# Sequence variants of a minibinder against ClpS

The target was bacterial ClpS, an adapter protein that delivers substrates to the ATP-dependent Clp protease. Its site comprised a loop and adjoining helices bearing both hydrophobic and acidic side chains.

Target sequence: MSKQNLEEIIQTGIADTELSTEISTAIKRPRKYKVLLLNDDYTPMDFVVEVLKHFFHLNEEVAIQVMLQVHFQGKGVCGVFTRDIAETKVALVNEYARMNQHPLLSSMEPE

Starting 72-residue binder: NNNKYSNLELVYFFMRRVRRLKEELLAEGKLSAEEVERIAQEMLERILAALAEMMGLSPEEIERLKRRLAAQ

The predicted pose of the binder on its target:
């Protein structure tokens, strides 16, 4: 059902509230995945922060806080995404880290 | 010990990131120098609070780190 068709249904028929509710509950919500960065002893702190800002669009403060989680807690959550997006983020980060000769590792897990 | 960086290295890292942020905010031209300094200081306070919690630092240790950062 297109967005425009759904809006017409809402505008034209208050009595159809149950139909709109049934359509909403039938919409499947895809499973989400956390994308992680894992700590290592060699990747510079600045590189980790730049990865977080570039690939996950975190601002400076949040990127630093996630980098500290990675450093002190062993791993940090970069974001939560649908499966295809999470797989893409993991692949791009790992490729970028290797191109820059860093062992930084990204992984993913179900939320 | 699970920390590969000394407290001094962390201080220099934070100083460098804060300086860069201030320069970027000033270059955008939307904020006064006073507003930029306030934003940077508030960010630093929140980062130090998070660090203190993760490392279990005492209030005295936190104040010592703050003094080193203020002394540049």
């Amino acid at each position: 059902m297109s967005k425009q068709n759904l809006e017409e249904i809402i505008q034209t028929g208050i009595a159809d509230t149950e139909l709109s509710t049934e359509i909403s509950t039938a919409i499947k919500r895809p499973r989400k995945y956390k994308v992680l960065l894992l700590n290592d002893d060699y990747t510079p702190m600045d590189f980790v922060v730049e990865v977080l800002k570039h690939f996950f669009h975190l601002n400076e403060e949040v990127a630093i806080q996630v980098m500290l989680q990675v450093h002190f807690q062993g791993k940090g959550v970069c974001g939560v995404f649908t499966r295809d997006i999470a797989e893409t983020k993991v692949a791009l980060v790992n490729e970028y880290a290797r191109m820059n000769q860093h062992p930084l590792l990204s992984s993913m897990e179900p939320e | 010990n699970n920390n590969k960086y000394s407290n001094l290295e962390l201080v220099y890292f934070f100083m460098r990131r804060v300086r860069r942020l201030k320069e970027e905010l000033l270059a955008e031209g939307k904020l006064s120098a006073e507003e930029v300094e306030r934003i940077a200081q508030e960010m630093l306070e929140r980062i130090l609070a998070a660090l203190a919690e993760m490392m279990g630092l005492s209030p005295e240790e936190i104040e010592r780190l703050k003094r080193r950062l203020a002394a540049q």

All structures and outcomes were computed, and none was checked by experiment. Edits refer to binder residues, and each variant was compared with its parent sequence, the best design up to that point.

## Tyr5→His, Arg17→Lys and Arg46→Tyr

Carrying Tyr5→His, Arg17→Lys and Arg46→Tyr, the binder was greatly impaired in predicted binding. Tyr5 had touched target Met45 and His71, while Arg17 had formed salt bridges with target Asp46, Glu50 and Glu60, and Arg46 with target Glu61. The variant could not be placed reliably, and the starting sequence was retained.

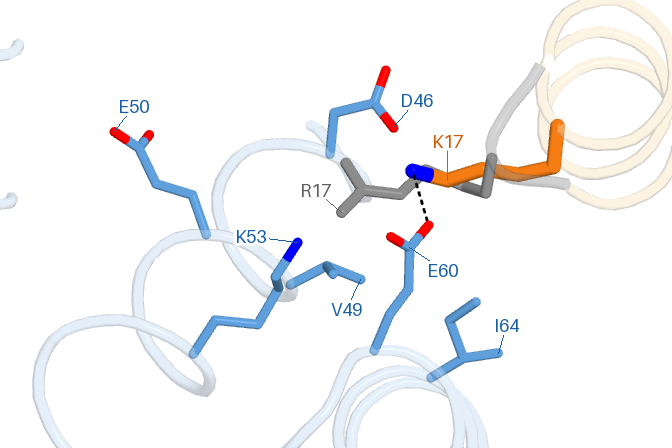
Arg17→Lys (old side chain gray, new orange) near target Asp46, Glu50 and Glu60 (blue). These views use one predicted model apiece and draw its polar contacts as dashes; the text counts only contacts that most of the models share.

## Tyr5→His

For Tyr5→His alone, predicted binding moved sharply upward. Histidine gave up the tyrosine's contacts with target Met45 and His71, and binder Lys4 lost hydrogen bonds to the backbone of target Asp40 and Thr43. However, binder Phe13 gained target Val49 and Ile64, and binder Ala50 reached target Gln65, so better seating of the helices may have outweighed the loop losses. This variant became the parent sequence.

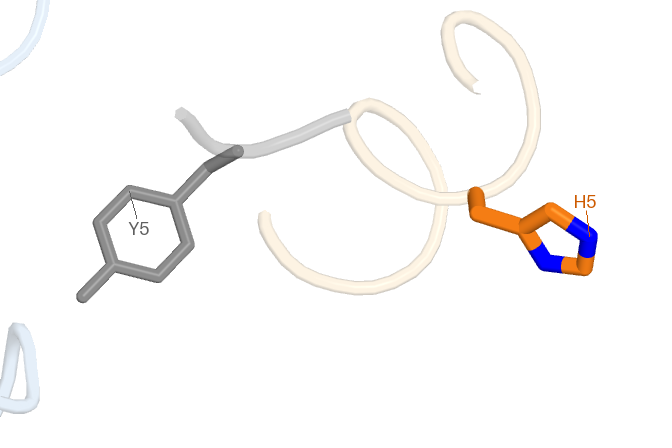
Tyr5→His, with the old binder superimposed on the new pose.

## Leu51→Ile

Against the parent sequence, Leu51→Ile lost heavily on predicted binding. Isoleucine still met target Leu68 and Phe72, but other residues of the binder's second helix lost touch with target Glu60, Gln65 and Gln73. Branching nearer the backbone may have disturbed that helix's fit.

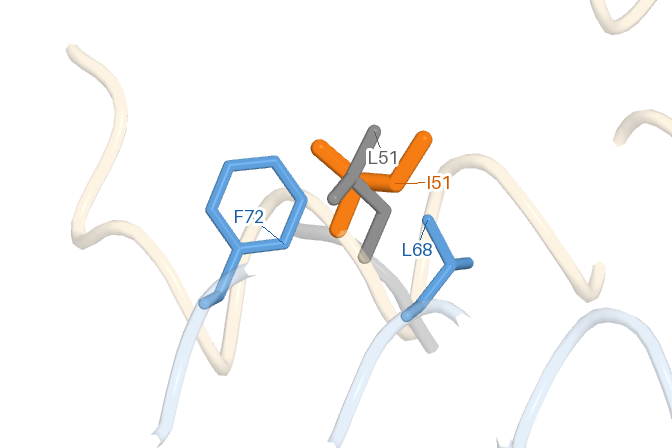
Leu51→Ile beside target Leu68 and Phe72.

## Phe14→Trp, Leu51→Val and Met55→Trp

With Phe14→Trp, Leu51→Val and Met55→Trp, the binder was predicted to grip ClpS far less well. The original residues had together covered target Leu68 and Phe72, and the variant had no dependable pose. The altered sizes possibly mismatched this hydrophobic patch, although no single edit could be blamed.

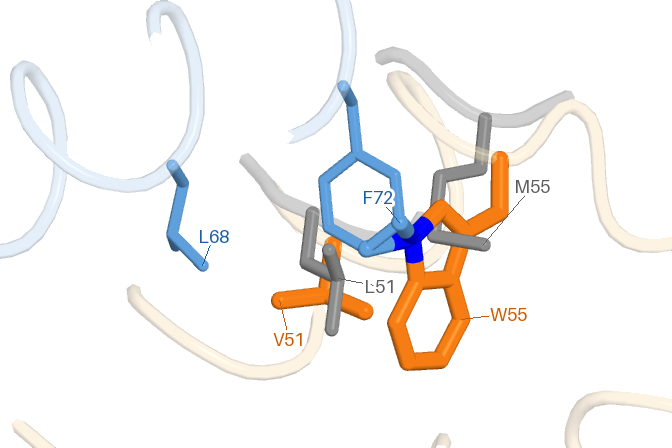
Leu51→Val and Met55→Trp beside target Leu68 and Phe72.

## Arg17→Lys

With Arg17→Lys alone, the binder ranked far below the parent sequence in predicted binding. From the first helix, arginine had paired with target Asp46, Glu50 and Glu60 while resting against target Val49 and Ile64. Lysine kept the charge but yielded no reliable complex, suggesting that arginine's reach and broad guanidinium group mattered.

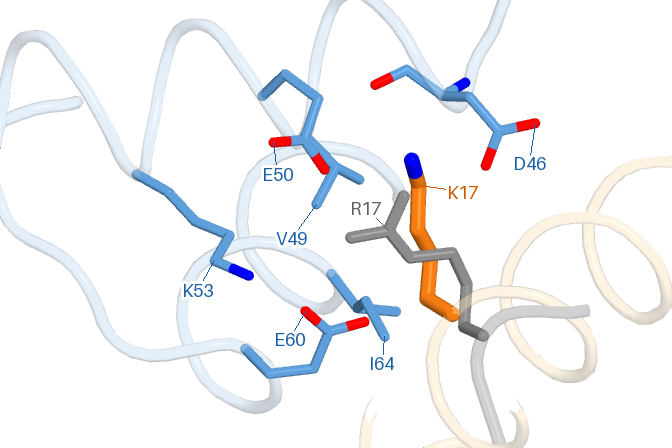
Arg17→Lys overlaid on the parent pose, near target Asp46, Glu50 and Glu60.

## Phe13→Leu

The next edit, Phe13→Leu, greatly worsened computed binding. The ring had projected from the first helix against target Met45, Asp46, Val49, Ile64 and Met67. With leucine, the binder's placement became uncertain, perhaps because a smaller, nonplanar side chain underfilled this largely hydrophobic surface.

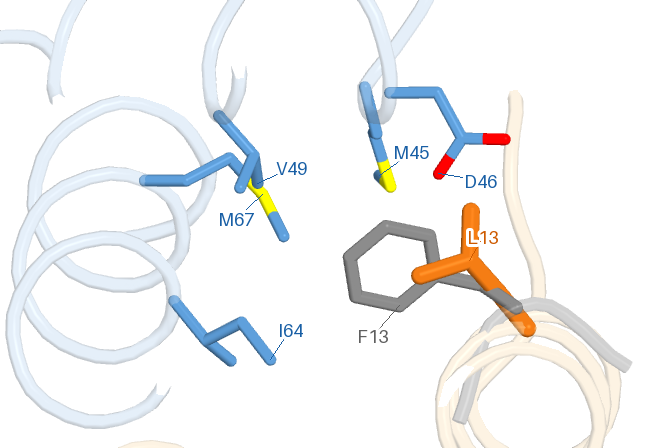
Phe13→Leu among target Met45, Val49, Ile64 and Met67.

## Arg17→Leu

Carrying Arg17→Leu, the binder was severely impaired in modelled binding. Leucine retained contact with target Ile64 but could form no salt bridges, a plausible cause of the decline. The binder shifted, gaining hydrophobic contacts through its Leu10 and Phe14 while its second helix lost packing against target Glu60 and Glu61.

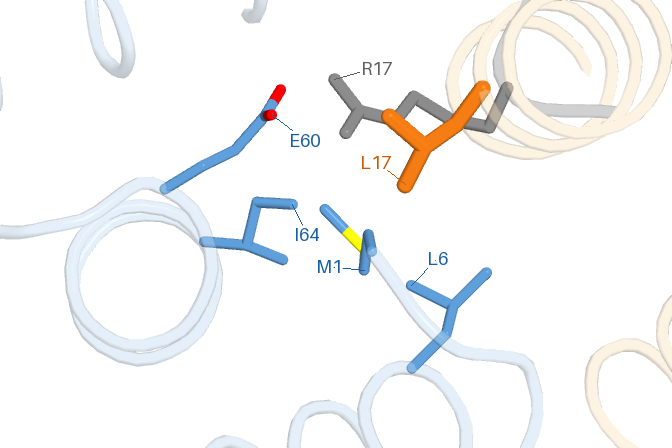
Arg17→Leu near target Glu60 and Ile64, with the old binder superimposed on the new pose.

## Arg20→Lys

For Arg20→Lys, predicted binding showed no clear movement. Either residue formed a salt bridge from the first helix to target Glu50, so a positive charge appeared sufficient here. The parent sequence kept arginine.

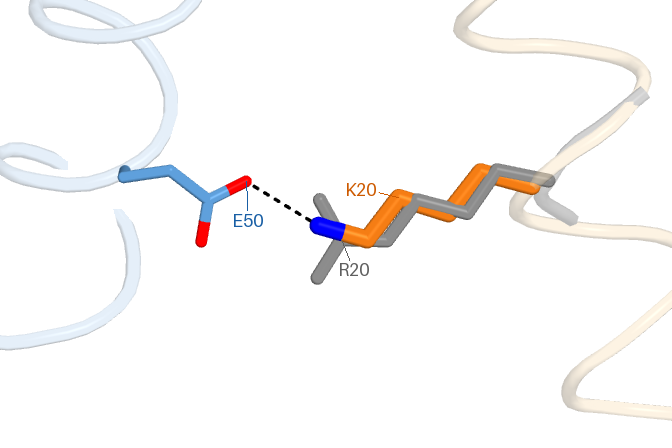
Arg20→Lys beside target Glu50.

## Gln41→Glu, Ile47→Asp and Met55→Ala

Against the parent sequence, Gln41→Glu, Ile47→Asp and Met55→Ala together lost by a wide margin on predicted binding. Binder position 41 had no stable contact before or after, position 47 lost target Glu61 and Ile64, and position 55 lost target Phe72. The pose moved, separating binder Arg17 from target Asp46 and Val49. Aspartate plausibly suited its acidic and hydrophobic surroundings poorly, but its effect was not isolated.

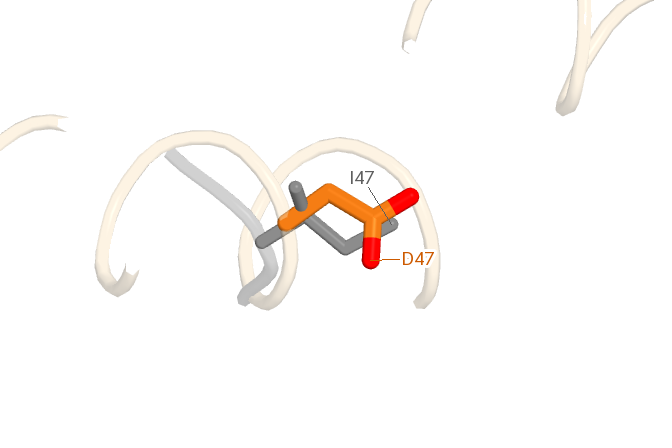
Ile47→Asp, with the old binder superimposed on the new pose.

## Met55→Trp

With Met55→Trp, the binder was expected to hold the target less well. Tryptophan preserved the contact with target Phe72, but binder Met43 and Ala50 parted from target Glu60 and Gln65, respectively. The bulkier ring may have nudged the second helix.

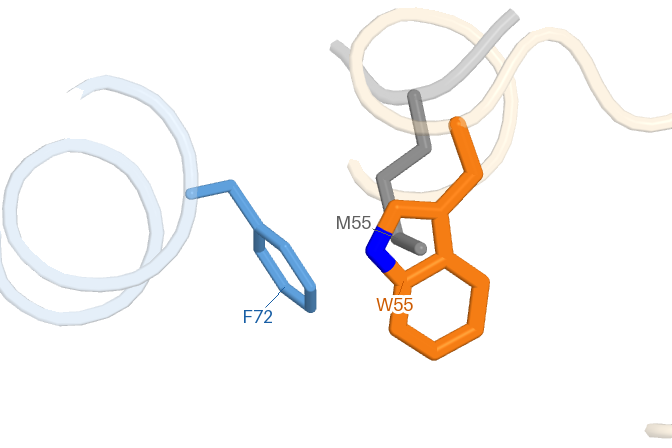
Met55→Trp beside target Phe72.

## Arg17→His

With Arg17→His, predicted binding fell far below that of the parent sequence, and no trustworthy pose emerged. Histidine, being shorter and mostly neutral, probably could not replace arginine's salt bridges to target Asp46, Glu50 and Glu60.

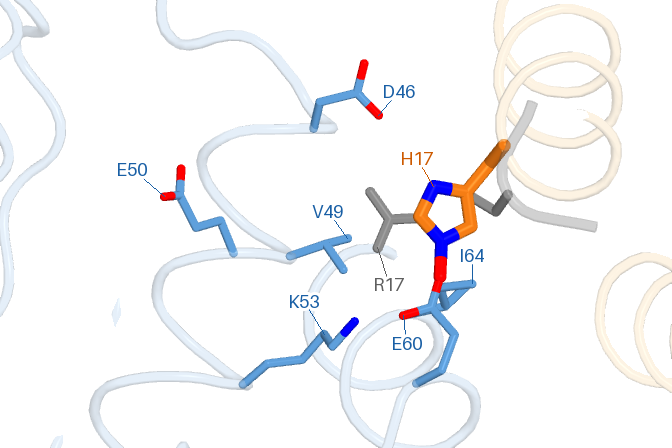
Arg17→His near target Asp46, Glu50 and Glu60.

## Phe13→Ile

Another edit, Phe13→Ile, strongly worsened modelled binding and left the binder's position unresolved. Like leucine, isoleucine was hydrophobic but lacked the flat ring that had lain against target Met45, Val49, Ile64 and Met67, again pointing to size and shape.

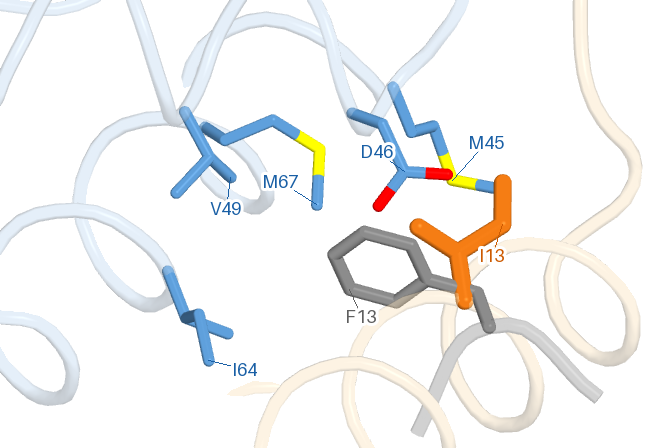
Phe13→Ile overlaid on the parent pose, among target Met45, Val49, Ile64 and Met67.

## Met43→Asp, Ile47→Thr and Leu51→Phe

Carrying Met43→Asp, Ile47→Thr and Leu51→Phe, the binder was predicted to bind much more weakly. The replaced residues had run along target Glu60, Glu61, Ile64, Leu68 and Phe72, and the variant gave no convincing complex. Charge repulsion, reduced hydrophobic packing or crowding could each have contributed.

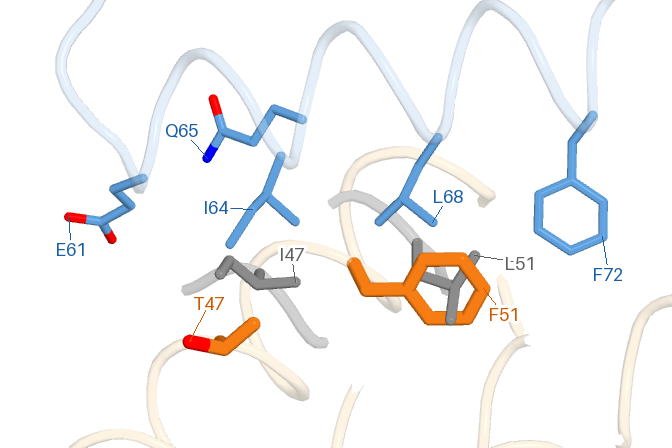
Leu51→Phe and Ile47→Thr near target Glu61, Ile64, Leu68 and Phe72.

## Met54→Lys

For Met54→Lys, computed binding moved steeply downward. Methionine had reached from the second helix to target Leu68, Gln69 and Gln73. The variant could not be positioned with confidence, possibly reflecting the cost of partly burying a charge without an acidic partner.

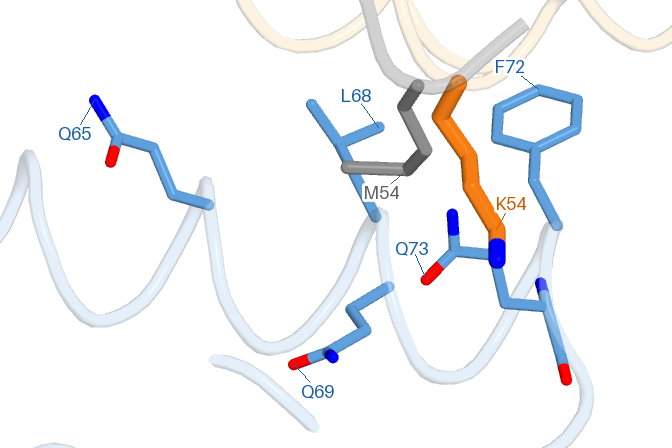
Met54→Lys overlaid on the parent pose, near target Leu68, Gln69 and Gln73.

## Phe13→Arg

Against the parent sequence, Phe13→Arg lost substantially on predicted binding, and its pose was unreliable. Although target Asp46 lay nearby, the ring's other partners had been hydrophobic and presumably accommodated a charged group poorly.

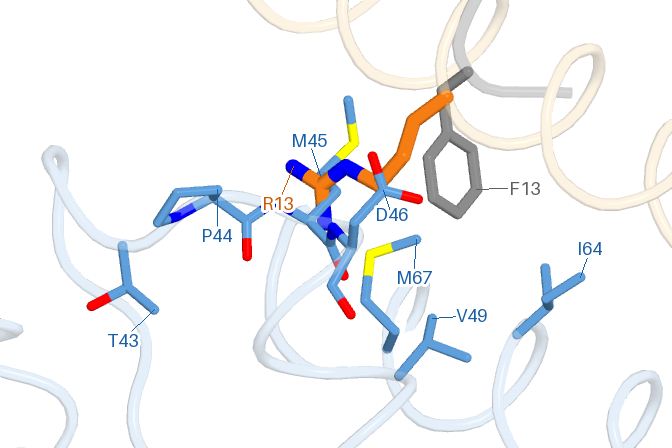
Phe13→Arg overlaid on the parent pose, near target Met45, Asp46, Val49 and Met67.

## Phe13→Leu, Arg17→Lys and Met55→Ala

With Phe13→Leu, Arg17→Lys and Met55→Ala, the binder's modelled grip was far weaker, and no clear binding arrangement emerged. The first two edits, facing the target's hydrophobic surface and acidic cluster, had each been very unfavorable alone. The result therefore said little about shortening binder Met55 beside target Phe72.

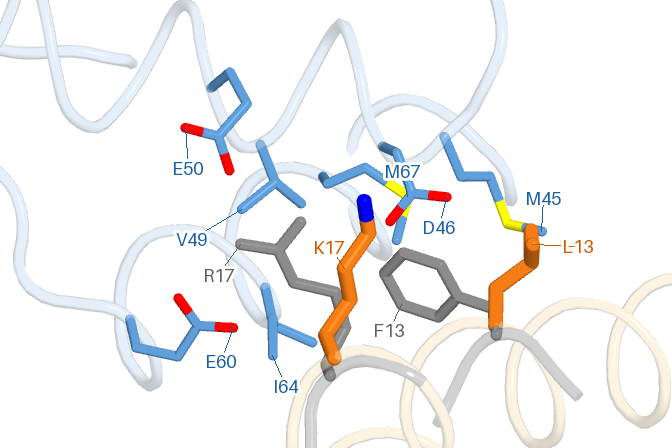
Arg17→Lys and Phe13→Leu overlaid on the parent pose, near target Met45, Asp46, Glu50 and Glu60.

## Arg20→Ser

With Arg20→Ser, the binder ranked below the parent sequence in predicted binding. Serine lost the salt bridge to target Glu50, and binder Phe13, Ala50 and Met54 also shed some packing. Given the tolerance of lysine, a long, positive side chain seemed useful here.

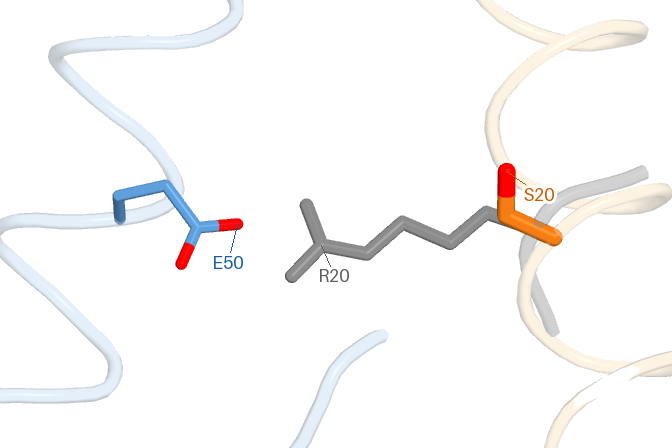
Arg20→Ser near target Glu50.

## Arg46→Asn

The edit Arg46→Asn left predicted binding about the same. On the second helix, asparagine still lay against target Glu61 and replaced the salt bridge with a hydrogen bond, which apparently served as well. The edit was not carried forward.

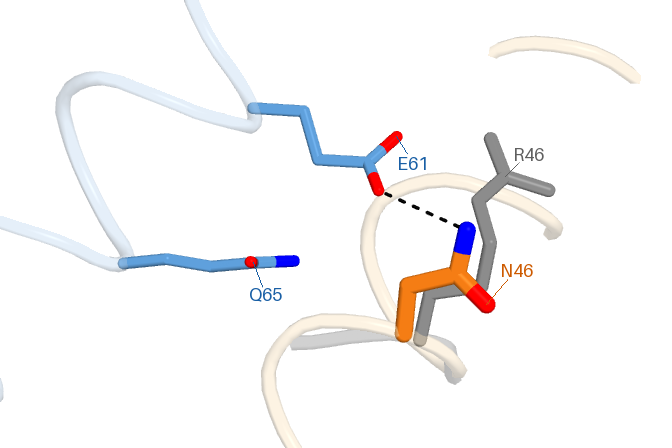
Arg46→Asn beside target Glu61 and Gln65.

## His5→Tyr, Met55→Ala and Leu69→Ala

Carrying His5→Tyr, Met55→Ala and Leu69→Ala, the binder was improved in predicted binding, and all three edits were kept. Tyrosine again met target Met45 and His71, and binder Lys4 regained hydrogen bonds to the backbone of target Asp40 and Thr43. Binder Ala55 still touched target Phe72, whereas position 69, in the binder's third helix, made no lasting contact before or after. Binder Phe13, Ala50 and Leu51 lost some packing, so the contacts did not clearly explain the gain.

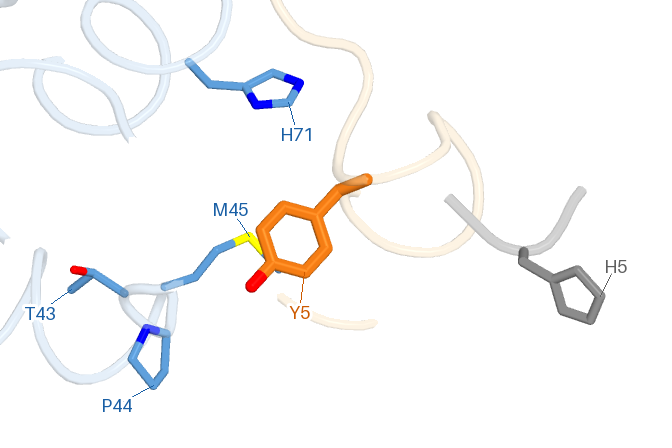
His5→Tyr near target Met45 and His71, with the old binder superimposed on the new pose.

## The final design

The last variant ranked best overall: NNNKYSNLELVYFFMRRVRRLKEELLAEGKLSAEEVERIAQEMLERILAALAEMAGLSPEEIERLKRRAAAQ

Its interface was modelled with confidence, and its predicted binding far exceeded that of the start. With Tyr5 restored, it differed from the start only by Met55→Ala and Leu69→Ala, neither of which was examined alone.

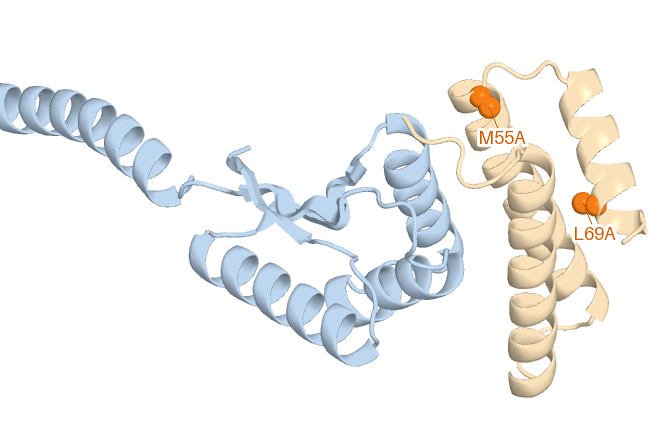
The final complex, with the target pale blue, the binder pale orange and side chains differing from the start as orange spheres.

## What the predictions favored

On the binder's first helix, the predictions favored phenylalanine at position 13 against target Met45, Val49 and Met67, and arginine at position 17 among target Asp46, Glu50 and Glu60. Every replacement tried at either position was costly, even conservative ones. Binder position 20 accepted arginine or lysine opposite target Glu50.

On the second helix, they favored hydrophobic Met43, Ile47, Leu51 and Met54 along the target surface from Glu60 to Phe72, although the first two were changed only in combinations. Binder position 46 accepted a charged or neutral hydrogen-bond donor, and alanine sufficed at position 55 in the final design. At binder position 5, histidine outranked tyrosine in the starting background, yet the best design carried tyrosine.

The predictions argued against isoleucine at binder position 51, lysine at 54, tryptophan at 55, serine at 20 and, less certainly, acidic side chains facing target Glu60 and Glu61.